# Recognition of a Marininema copper chaperone by an antibody Fv

The surface covered by the antibody lay across the helices and adjoining loops of a copper chaperone from Marininema. It was rich in acidic side chains, with hydrophobic and basic residues set among them.

Target sequence: MAITVLNVKGMSCDHCKASITGALEKISGVDKVTVDIDAGIAIVEHQETISDINILKEAIEEQGYDVEEG

Starting Fv: VH: QVQLVQSGAEVKKPGSSVKVSCKASGYTSSLGKINWVRQAPGQGLEWMGRISSLFQEADYNGKFKGRVTITADKSTSTAYMELSSLRSEDTAVYYCARPRHPEGGLDYWGQGTLVTVSS VL: DIVMTQTPLSLPVTPGEPASISCRSSKSLVDEYGYTSLYWYLQKPGQSPQLLIYQASNRASGVPDRFSGSGSGTDFTLKISRVEAEDVGVYYCAQRDETSTTFGGGTKVEIK

Co-folded model of the target and the binder:
Amino acid sequence: MAITVLNVKGMSCDHCKASITGALEKISGVDKVTVDIDAGIAIVEHQETISDINILKEAIEEQGYDVEEG
Amino acid sequence: QVQLVQSGAEVKKPGSSVKVSCKASGYTSSLGKINWVRQAPGQGLEWMGRISSLFQEADYNGKFKGRVTITADKSTSTAYMELSSLRSEDTAVYYCARPRHPEGGLDYWGQGTLVTVSS
Amino acid sequence: DIVMTQTPLSLPVTPGEPASISCRSSKSLVDEYGYTSLYWYLQKPGQSPQLLIYQASNRASGVPDRFSGSGSGTDFTLKISRVEAEDVGVYYCAQRDETSTTFGGGTKVEIK
């Protein structure tokens, strides 16, 4: 199991959290998603088969949010 | 800044097909979720469908069921919309558009592609 | 199948005066988190559409504060506090859910 923390800009509400959570959970190999709106982060617990974290970043960006390089 | 640049105008005969391209460029090369919207002369906007380039999944307006295929090629940052079995009422300007804001409004629009269907 | 109904269809205005456009949806646009998936677009003559308002009431980047959106549930309003010549064009409301987008029929704003 691996943990990736992504800095996400533009999150302000529960709708933002749900949108990001849903997109990340759709990725094969993602086990658990925790979104902290106040901290501006998404915490992703995932299988080590996800070796390139850009897929996580892309899922968030498709929902319309910017991700800082991490 | 993201720019969406579409392929040029086309004149088609009834019964044929047309494929319009939409290339994304700018700071990010990501296509995101590309939407296709058309507008017949003197008419309003009509949503045709959208595709997630990451998941390669498309949703379609049921009005066009079976005639529209939307695809995306991440390697070239280009989305495509193909409309088959063309009729004269398919004459329209076809736009691609994508969101930027977290809540998903369509912030970026291509310049439009006029498709004329006439015999 | 969500139906979006705009009124009026045509809105002649005198520059400097207010304008108001109504949009009604056939079902509530409020999601389970209280967010409203209602958007306003302007298409100026000869141009592609541009986003004005997202989530019923938020102005998109670069949109002047004379534009405001309001409403709840199924009834929404776009207001222009003082119409300027560059505001002419066709205004569209739209809804977006996870699998579809629906535009209203449009309201043509023109100078009389």
């Amino acid at each position: 199991m691996a943990i990736t923390v992504l800095n996400v800009k533009g999150m302000s509400c529960d709708h933002c959290k749900a949108s990001i959570t849903g997109a990340l959970e759709k990725i094969s190999g993602v086990d658990k998603v925790t979104v902290d709106i106040d901290a501006g982060i998404a915490i992703v617990e995932h299988q080590e088969t996800i070796s390139d974290i850009n897929i996580l970043k892309e899922a968030i960006e498709e929902q319309g949010y910017d991700v800082e390089e991490g | 800044q993201v720019q969406l640049v579409q392929s040029g105008a086309e004149v088609k005969k009834p019964g044929s097909s047309v494929k319009v391209s939409c290339k994304a460029s700018g700071y990010t090369s990501s296509l995101g979720k590309i939407n296709w919207v058309r507008q017949a002369p003197g008419q309003g906007l009509e949503w045709m469908g959208r595709i997630s380039s990451l998941f390669q999944e498309a949703d379609y307006n049921g009005k066009f069921k079976g005639r529209v295929t939307i695809t995306a090629d991440k390697s070239t940052s280009t989305a495509y919309m193909e409309l088959s079995s063309l009729r004269s009422e398919d004459t329209a300007v076809y736009y691609c558009a994508r969101p930027r804001h977290p809540e998903g409004g369509l912030d970026y629009w291509g310049q439009g592609t006029l498709v004329t269907v006439s015999s | 199948d969500i139906v979006m109904t705009q009124t009026p269809l045509s809105l002649p205005v005198t520059p400097g005066e207010p304008a108001s456009i109504s949009c009604r949806s056939s079902k509530s646009l409020v999601d389970e988190y209280g967010y409203t998936s209602l958007y306003w677009y302007l298409q100026k003559p000869g141009q592609s559409p541009q986003l004005l308002i997202y989530q019923a009431s938020n102005r998109a980047s670069g949109v002047p504060d004379r534009f405001s959106g309001s409403g709840s549930g199924t009834d929404f309003t776009l207001k222009i506090s003082r119409v300027e010549a560059e505001d002419v064009g066709v205004y569209y409301c739209a809804q977006r859910d996870e699998t579809s987008t629906t535009f209203g029929g449009g309201t043509k704003v023109e100078i009389k």

Every structure and effect described here was predicted by computer, with nothing measured at the bench. Antibody residues are marked HC (heavy chain) or LC (light chain), and unmarked residues belong to the target. Numbering is sequential along each chain. Each design was compared with the baseline, the best design up to that point, initially the starting Fv.

## 1. HC Phe55

Mutating HC phenylalanine 55 to tyrosine was computed to be unfavorable. The original ring, in CDR-H2, rested against Lys26 and Ile27, whereas the variant could not be placed reliably on the target. The added hydroxyl may have been hard to accommodate against nonpolar atoms.

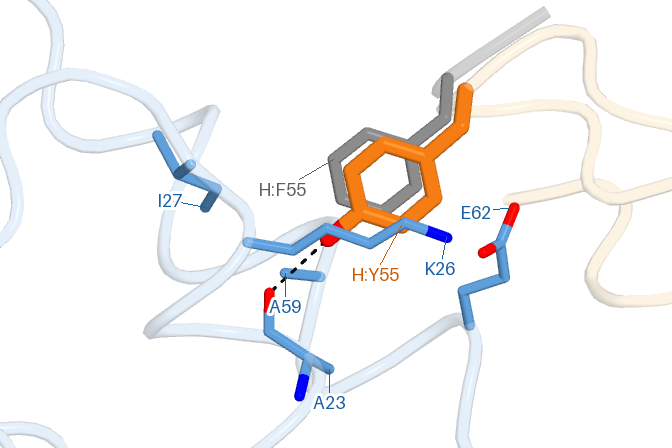
HC phenylalanine 55 (gray) to tyrosine (orange), with target residues including Lys26 and Ile27 in blue. Throughout, dashed lines are the polar contacts of just the one model drawn; only those that persist from model to model count as bonds in the text.

## 2. LC Asp31

LC aspartate 31 to alanine underperformed in silico. This CDR-L1 aspartate had formed a hydrogen bond to His15, which a methyl group cannot do. That loss was a plausible cause, although the variant's binding geometry was uncertain.

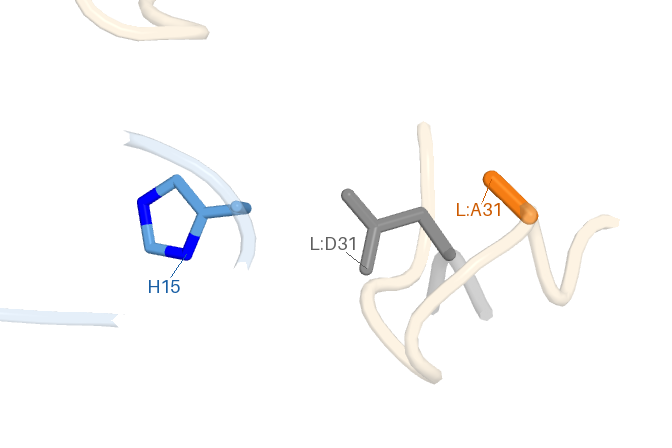
LC aspartate 31 to alanine, beside target His15.

## 3. LC Asp31 again

Changing LC aspartate 31 to histidine was also expected to reduce affinity. No dependable complex emerged, even though histidine can form hydrogen bonds. Together with the alanine result, this suggested that His15 preferred a compact, negatively charged partner.

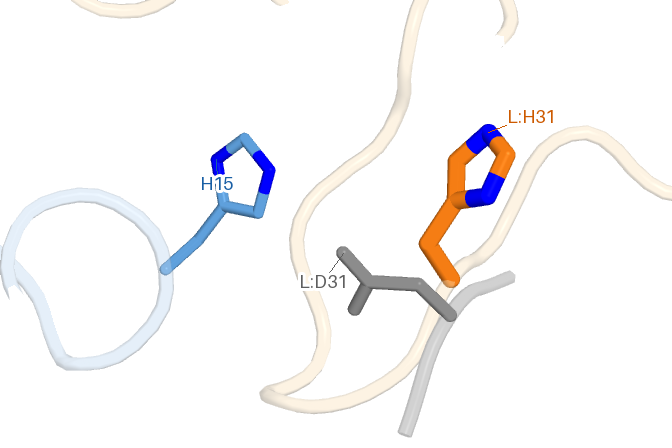
LC aspartate 31 to histidine, beside target His15.

## 4. HC Leu54

The design carrying HC leucine 54 to aspartate underperformed in silico. The CDR-H2 leucine had lain against Glu58 and Ala59 while its backbone hydrogen-bonded to Glu62. The variant's contacts were unresolved, but a carboxylate would probably have been repelled by this acidic helix.

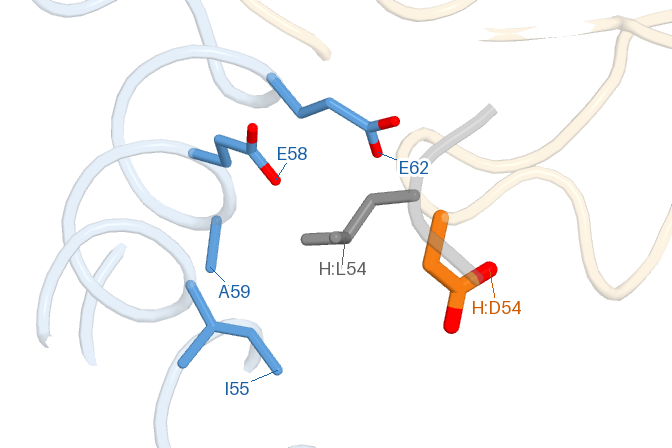
HC leucine 54 to aspartate, overlaid on the baseline pose near target Ile55, Glu58, Ala59 and Glu62.

## 5. HC Ser52

HC serine 52 to histidine was computed to be strongly unfavorable. The small CDR-H2 serine had hydrogen-bonded to Glu62, and without it no trustworthy binding mode was found. An imidazole ring was probably too bulky to stand in for the hydroxyl.

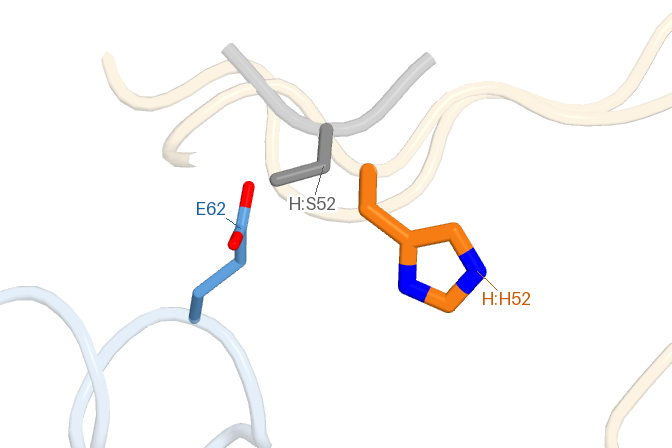
HC serine 52 to histidine, next to target Glu62.

## 6. HC Leu54 and Phe55

Pairing HC leucine 54 to tryptophan with HC phenylalanine 55 to leucine was expected to reduce affinity. The original pair had covered Glu58, Ala59, Lys26 and Ile27, while the new pair could not be positioned with confidence. Both replacements were hydrophobic, so shape seemed to matter, although neither could be blamed alone.

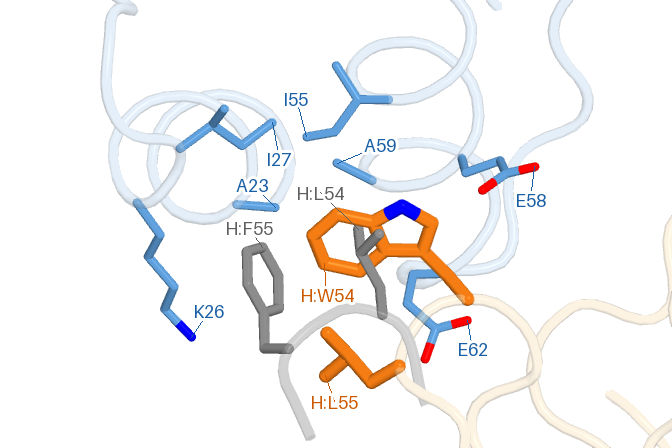
HC leucine 54 to tryptophan and HC phenylalanine 55 to leucine, near target Lys26, Ile27, Glu58 and Ala59.

## 7. LC Tyr33

With LC tyrosine 33 mutated to glutamine, the design underperformed in silico, and the starting Fv remained the baseline. The CDR-L1 ring had spread over Asp14, His15 and Ala18. The variant's placement was doubtful, but a flexible amide presumably offered this helix less packing surface.

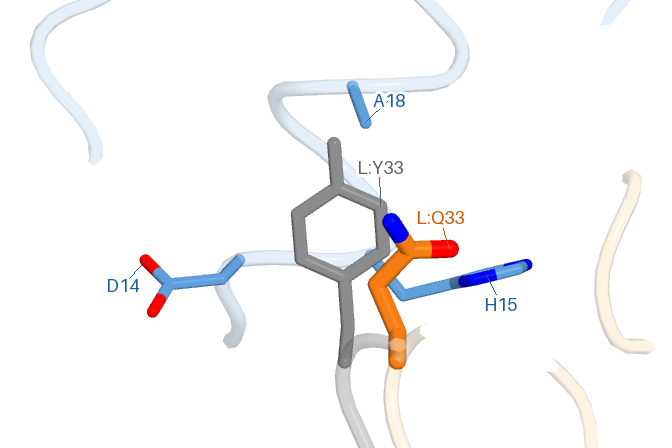
LC tyrosine 33 to glutamine, with target Asp14, His15 and Ala18.

## 8. HC Gly32 and Lys33

HC glycine 32 to threonine, together with HC lysine 33 to valine, was expected to enhance affinity greatly, and both CDR-H1 mutations entered the baseline. The glycine had only grazed Glu62, whereas the threonine packed against it. The lysine had touched Glu62 without forming a salt bridge, and valine preserved the contact. Nearby, HC Leu54 gained contact with Ile55. The compact, β-branched side chains may have steadied the loop, but their contributions were not separated.

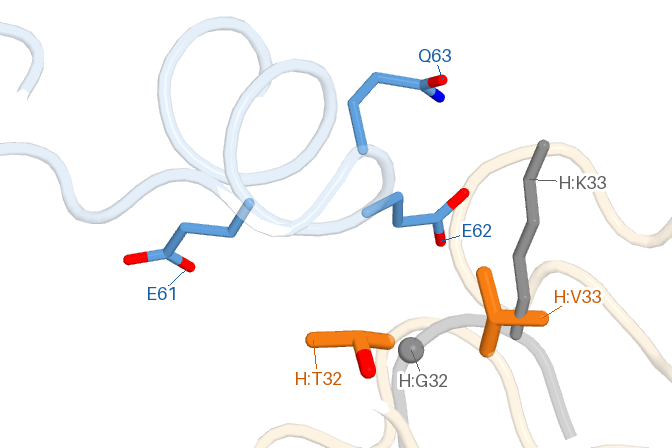
HC glycine 32 to threonine and HC lysine 33 to valine, with target Glu61, Glu62 and Gln63.

## 9. HC Pro102

HC proline 102 to glycine outperformed the baseline in silico and was kept. The CDR-H3 proline had leaned on Tyr65, while the glycine instead made a main-chain hydrogen bond with the backbone of Gly64. Glycine has the amide hydrogen and flexibility that proline lacks, and either could have helped the loops pair.

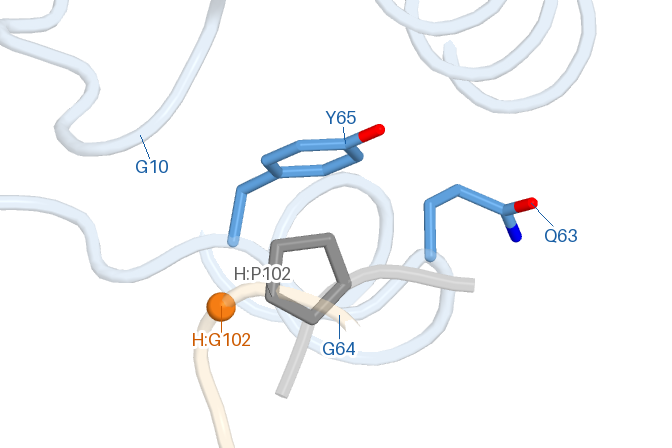
HC proline 102 to glycine, near target Gly10, Gly64 and Tyr65.

## 10. HC Ser53, Leu54 and Phe55

The combination of HC serine 53 to glutamate, HC leucine 54 to threonine and HC phenylalanine 55 to leucine was computed to be highly unfavorable and was dropped. The serine had bonded to Glu62 through both backbone and side chain, and its neighbors had covered a patch including Ile27, Ile55 and Ala59. No convincing complex remained. Charge repulsion and reduced hydrophobic packing were both plausible causes.

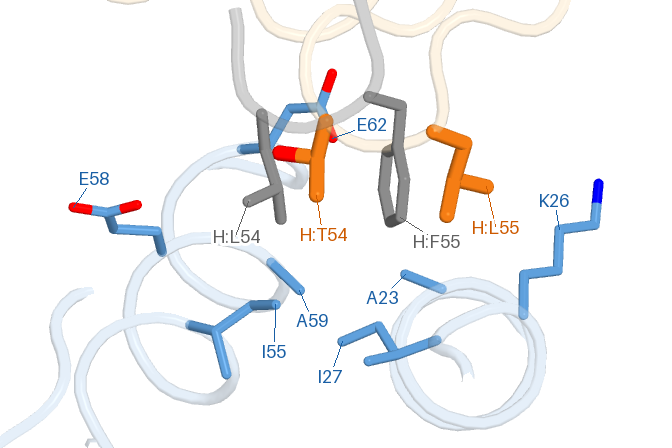
HC leucine 54 to threonine and HC phenylalanine 55 to leucine, with target Ile27, Ile55, Ala59 and Glu62.

## 11. HC Glu57

Mutating HC glutamate 57 to phenylalanine was expected to reduce affinity sharply, so the baseline stood. The salt bridge from CDR-H2 to Lys26 disappeared, and the ring found no lasting partner. HC Glu103 also lost its contact with Tyr65, but the missing charge pair was the more direct explanation.

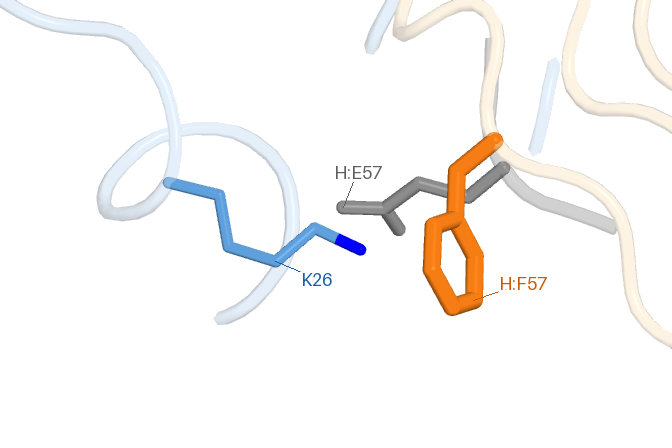
HC glutamate 57 to phenylalanine, beside target Lys26.

## 12. HC Leu106

HC leucine 106 to serine was computed to be favorable and was carried forward. Neither residue made steady contact with the target, yet the interface shifted. HC His101 gained a backbone hydrogen bond with Gly64 and packing against Tyr65, while HC Glu103 left Tyr65 and HC Ser53 lost its side-chain bond to Glu62. The smaller residue probably acted indirectly, letting CDR-H3 settle differently.

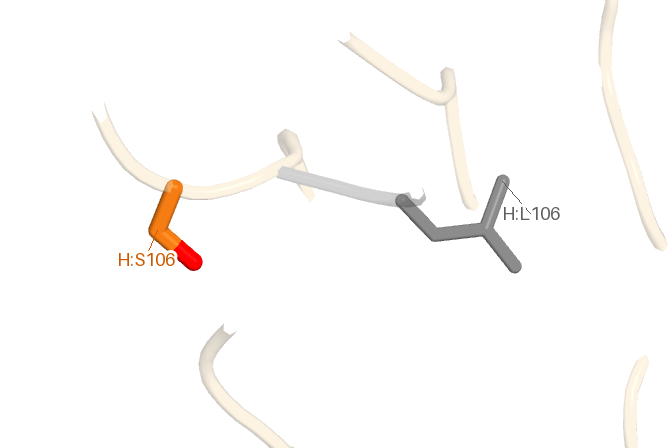
HC leucine 106 to serine, with the earlier antibody overlaid on the new pose and no target residue near enough to draw.

## 13. LC Thr99

LC threonine 99 to leucine was computed to be essentially neutral and was not retained. Neither side chain engaged the target consistently from this CDR-L3 position, so the added hydrophobic surface apparently had nothing to act on.

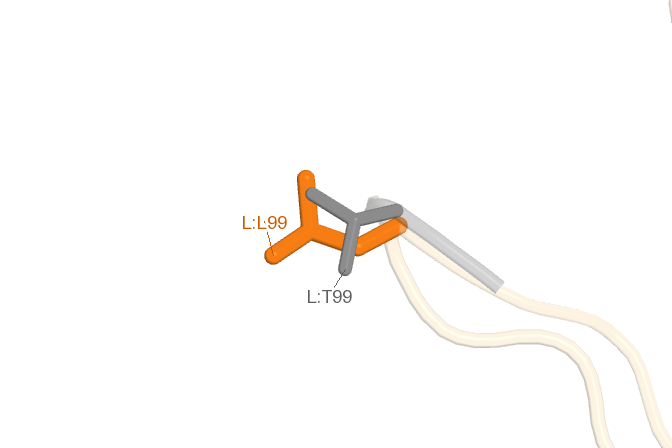
LC threonine 99 to leucine, with no target residue close enough to show.

## 14. HC Pro99, His101 and Gly105

A design combining HC proline 99 to phenylalanine, HC histidine 101 to glutamine and HC glycine 105 to leucine outperformed in silico and became the baseline. HC Gln101 kept the backbone bond to Gly64 and the packing against Gly64 and Tyr65, but lacked the histidine's hydrogen bond to Tyr65. HC Phe99, like the proline, only brushed Gly64, and HC Leu105 came marginally within reach of Gly64 and Asp66. These contacts did not explain the gain.

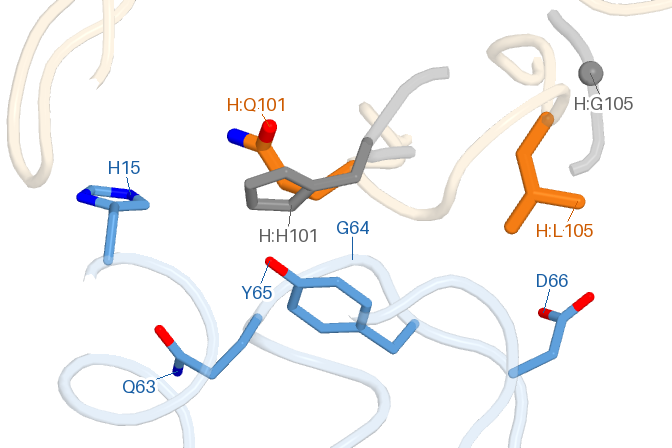
HC histidine 101 to glutamine and HC glycine 105 to leucine, near target Gly64, Tyr65 and Asp66.

## 15. HC Leu54, Gly102 and Glu103

Together, HC leucine 54 to tyrosine, HC glycine 102 to histidine and HC glutamate 103 to leucine underperformed in silico by a wide margin. HC Tyr54 held on to Ile55 and the backbone bond to Glu62, but no longer packed against Glu58 or Ala59. HC Leu103 lost the glutamate's backbone bond with Gly10 and scarcely reached that residue. HC His102 kept the Gly64 bond, packed against Lys9 and Asp66, and hydrogen-bonded to Asp66. The losses seemed to outweigh these additions, although no single mutation was isolated.

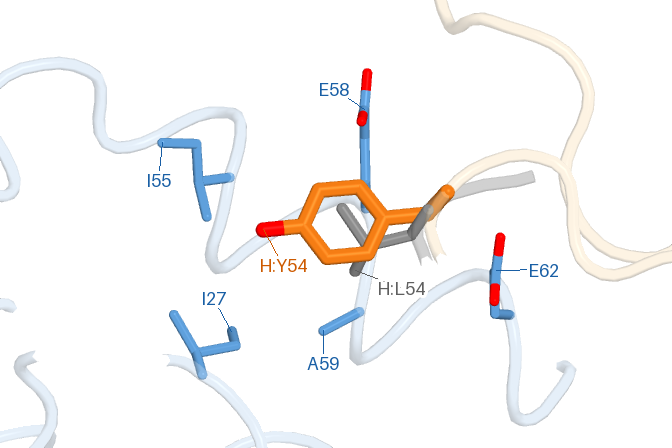
HC leucine 54 to tyrosine, with target Ile55, Glu58, Ala59 and Glu62.

## The resulting Fv and the target's preferences

Design 14 was the best overall and far outperformed the starting Fv in silico. It carried HC Thr32, Val33, Phe99, Gln101, Gly102, Leu105 and Ser106, with the light chain unchanged.

Final Fv: VH: QVQLVQSGAEVKKPGSSVKVSCKASGYTSSLTVINWVRQAPGQGLEWMGRISSLFQEADYNGKFKGRVTITADKSTSTAYMELSSLRSEDTAVYYCARFRQGEGLSDYWGQGTLVTVSS VL: DIVMTQTPLSLPVTPGEPASISCRSSKSLVDEYGYTSLYWYLQKPGQSPQLLIYQASNRASGVPDRFSGSGSGTDFTLKISRVEAEDVGVYYCAQRDETSTTFGGGTKVEIK

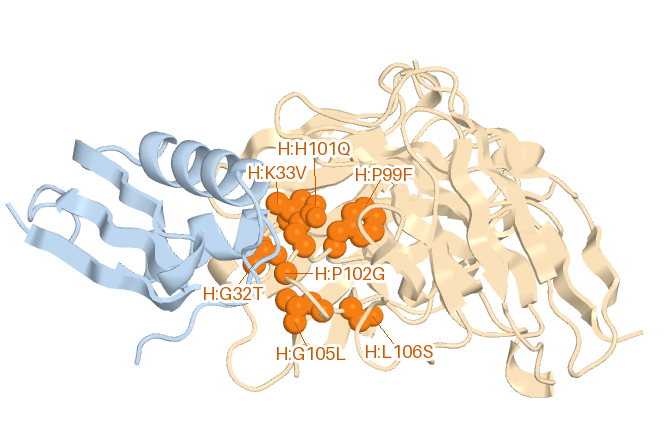
The final complex, with the target in pale blue, the antibody in pale orange and the mutated side chains as orange spheres.

The predictions favored a binder that surrounded Glu62 with compact, uncharged residues: HC Thr32 and Val33 for packing, and the HC Ser52 hydroxyl and neighboring backbone for hydrogen bonds. Alongside, they favored leucine at HC 54 against Ile55, Glu58 and Ala59, and phenylalanine at HC 55 against Lys26 and Ile27. An acidic HC Glu57 suited Lys26. Salt bridges from HC Lys74 to Glu58 and HC Arg100 to Asp66 were also modelled, but were never varied.

At the target's loops, the predictions favored backbone pairing, with HC Gln101 and a flexible HC Gly102 meeting Gly64, HC Glu103 meeting Gly10, and serine preferred to leucine at HC 106. Around His15, they favored the carboxylate of LC Asp31 and the ring of LC Tyr33, accompanied by the untested LC Tyr35. They argued against bulk at HC 52, negative charge at HC 54, reshaping the hydrophobic pair at HC 54 and 55, and giving up the acidic partners of Lys26 and His15.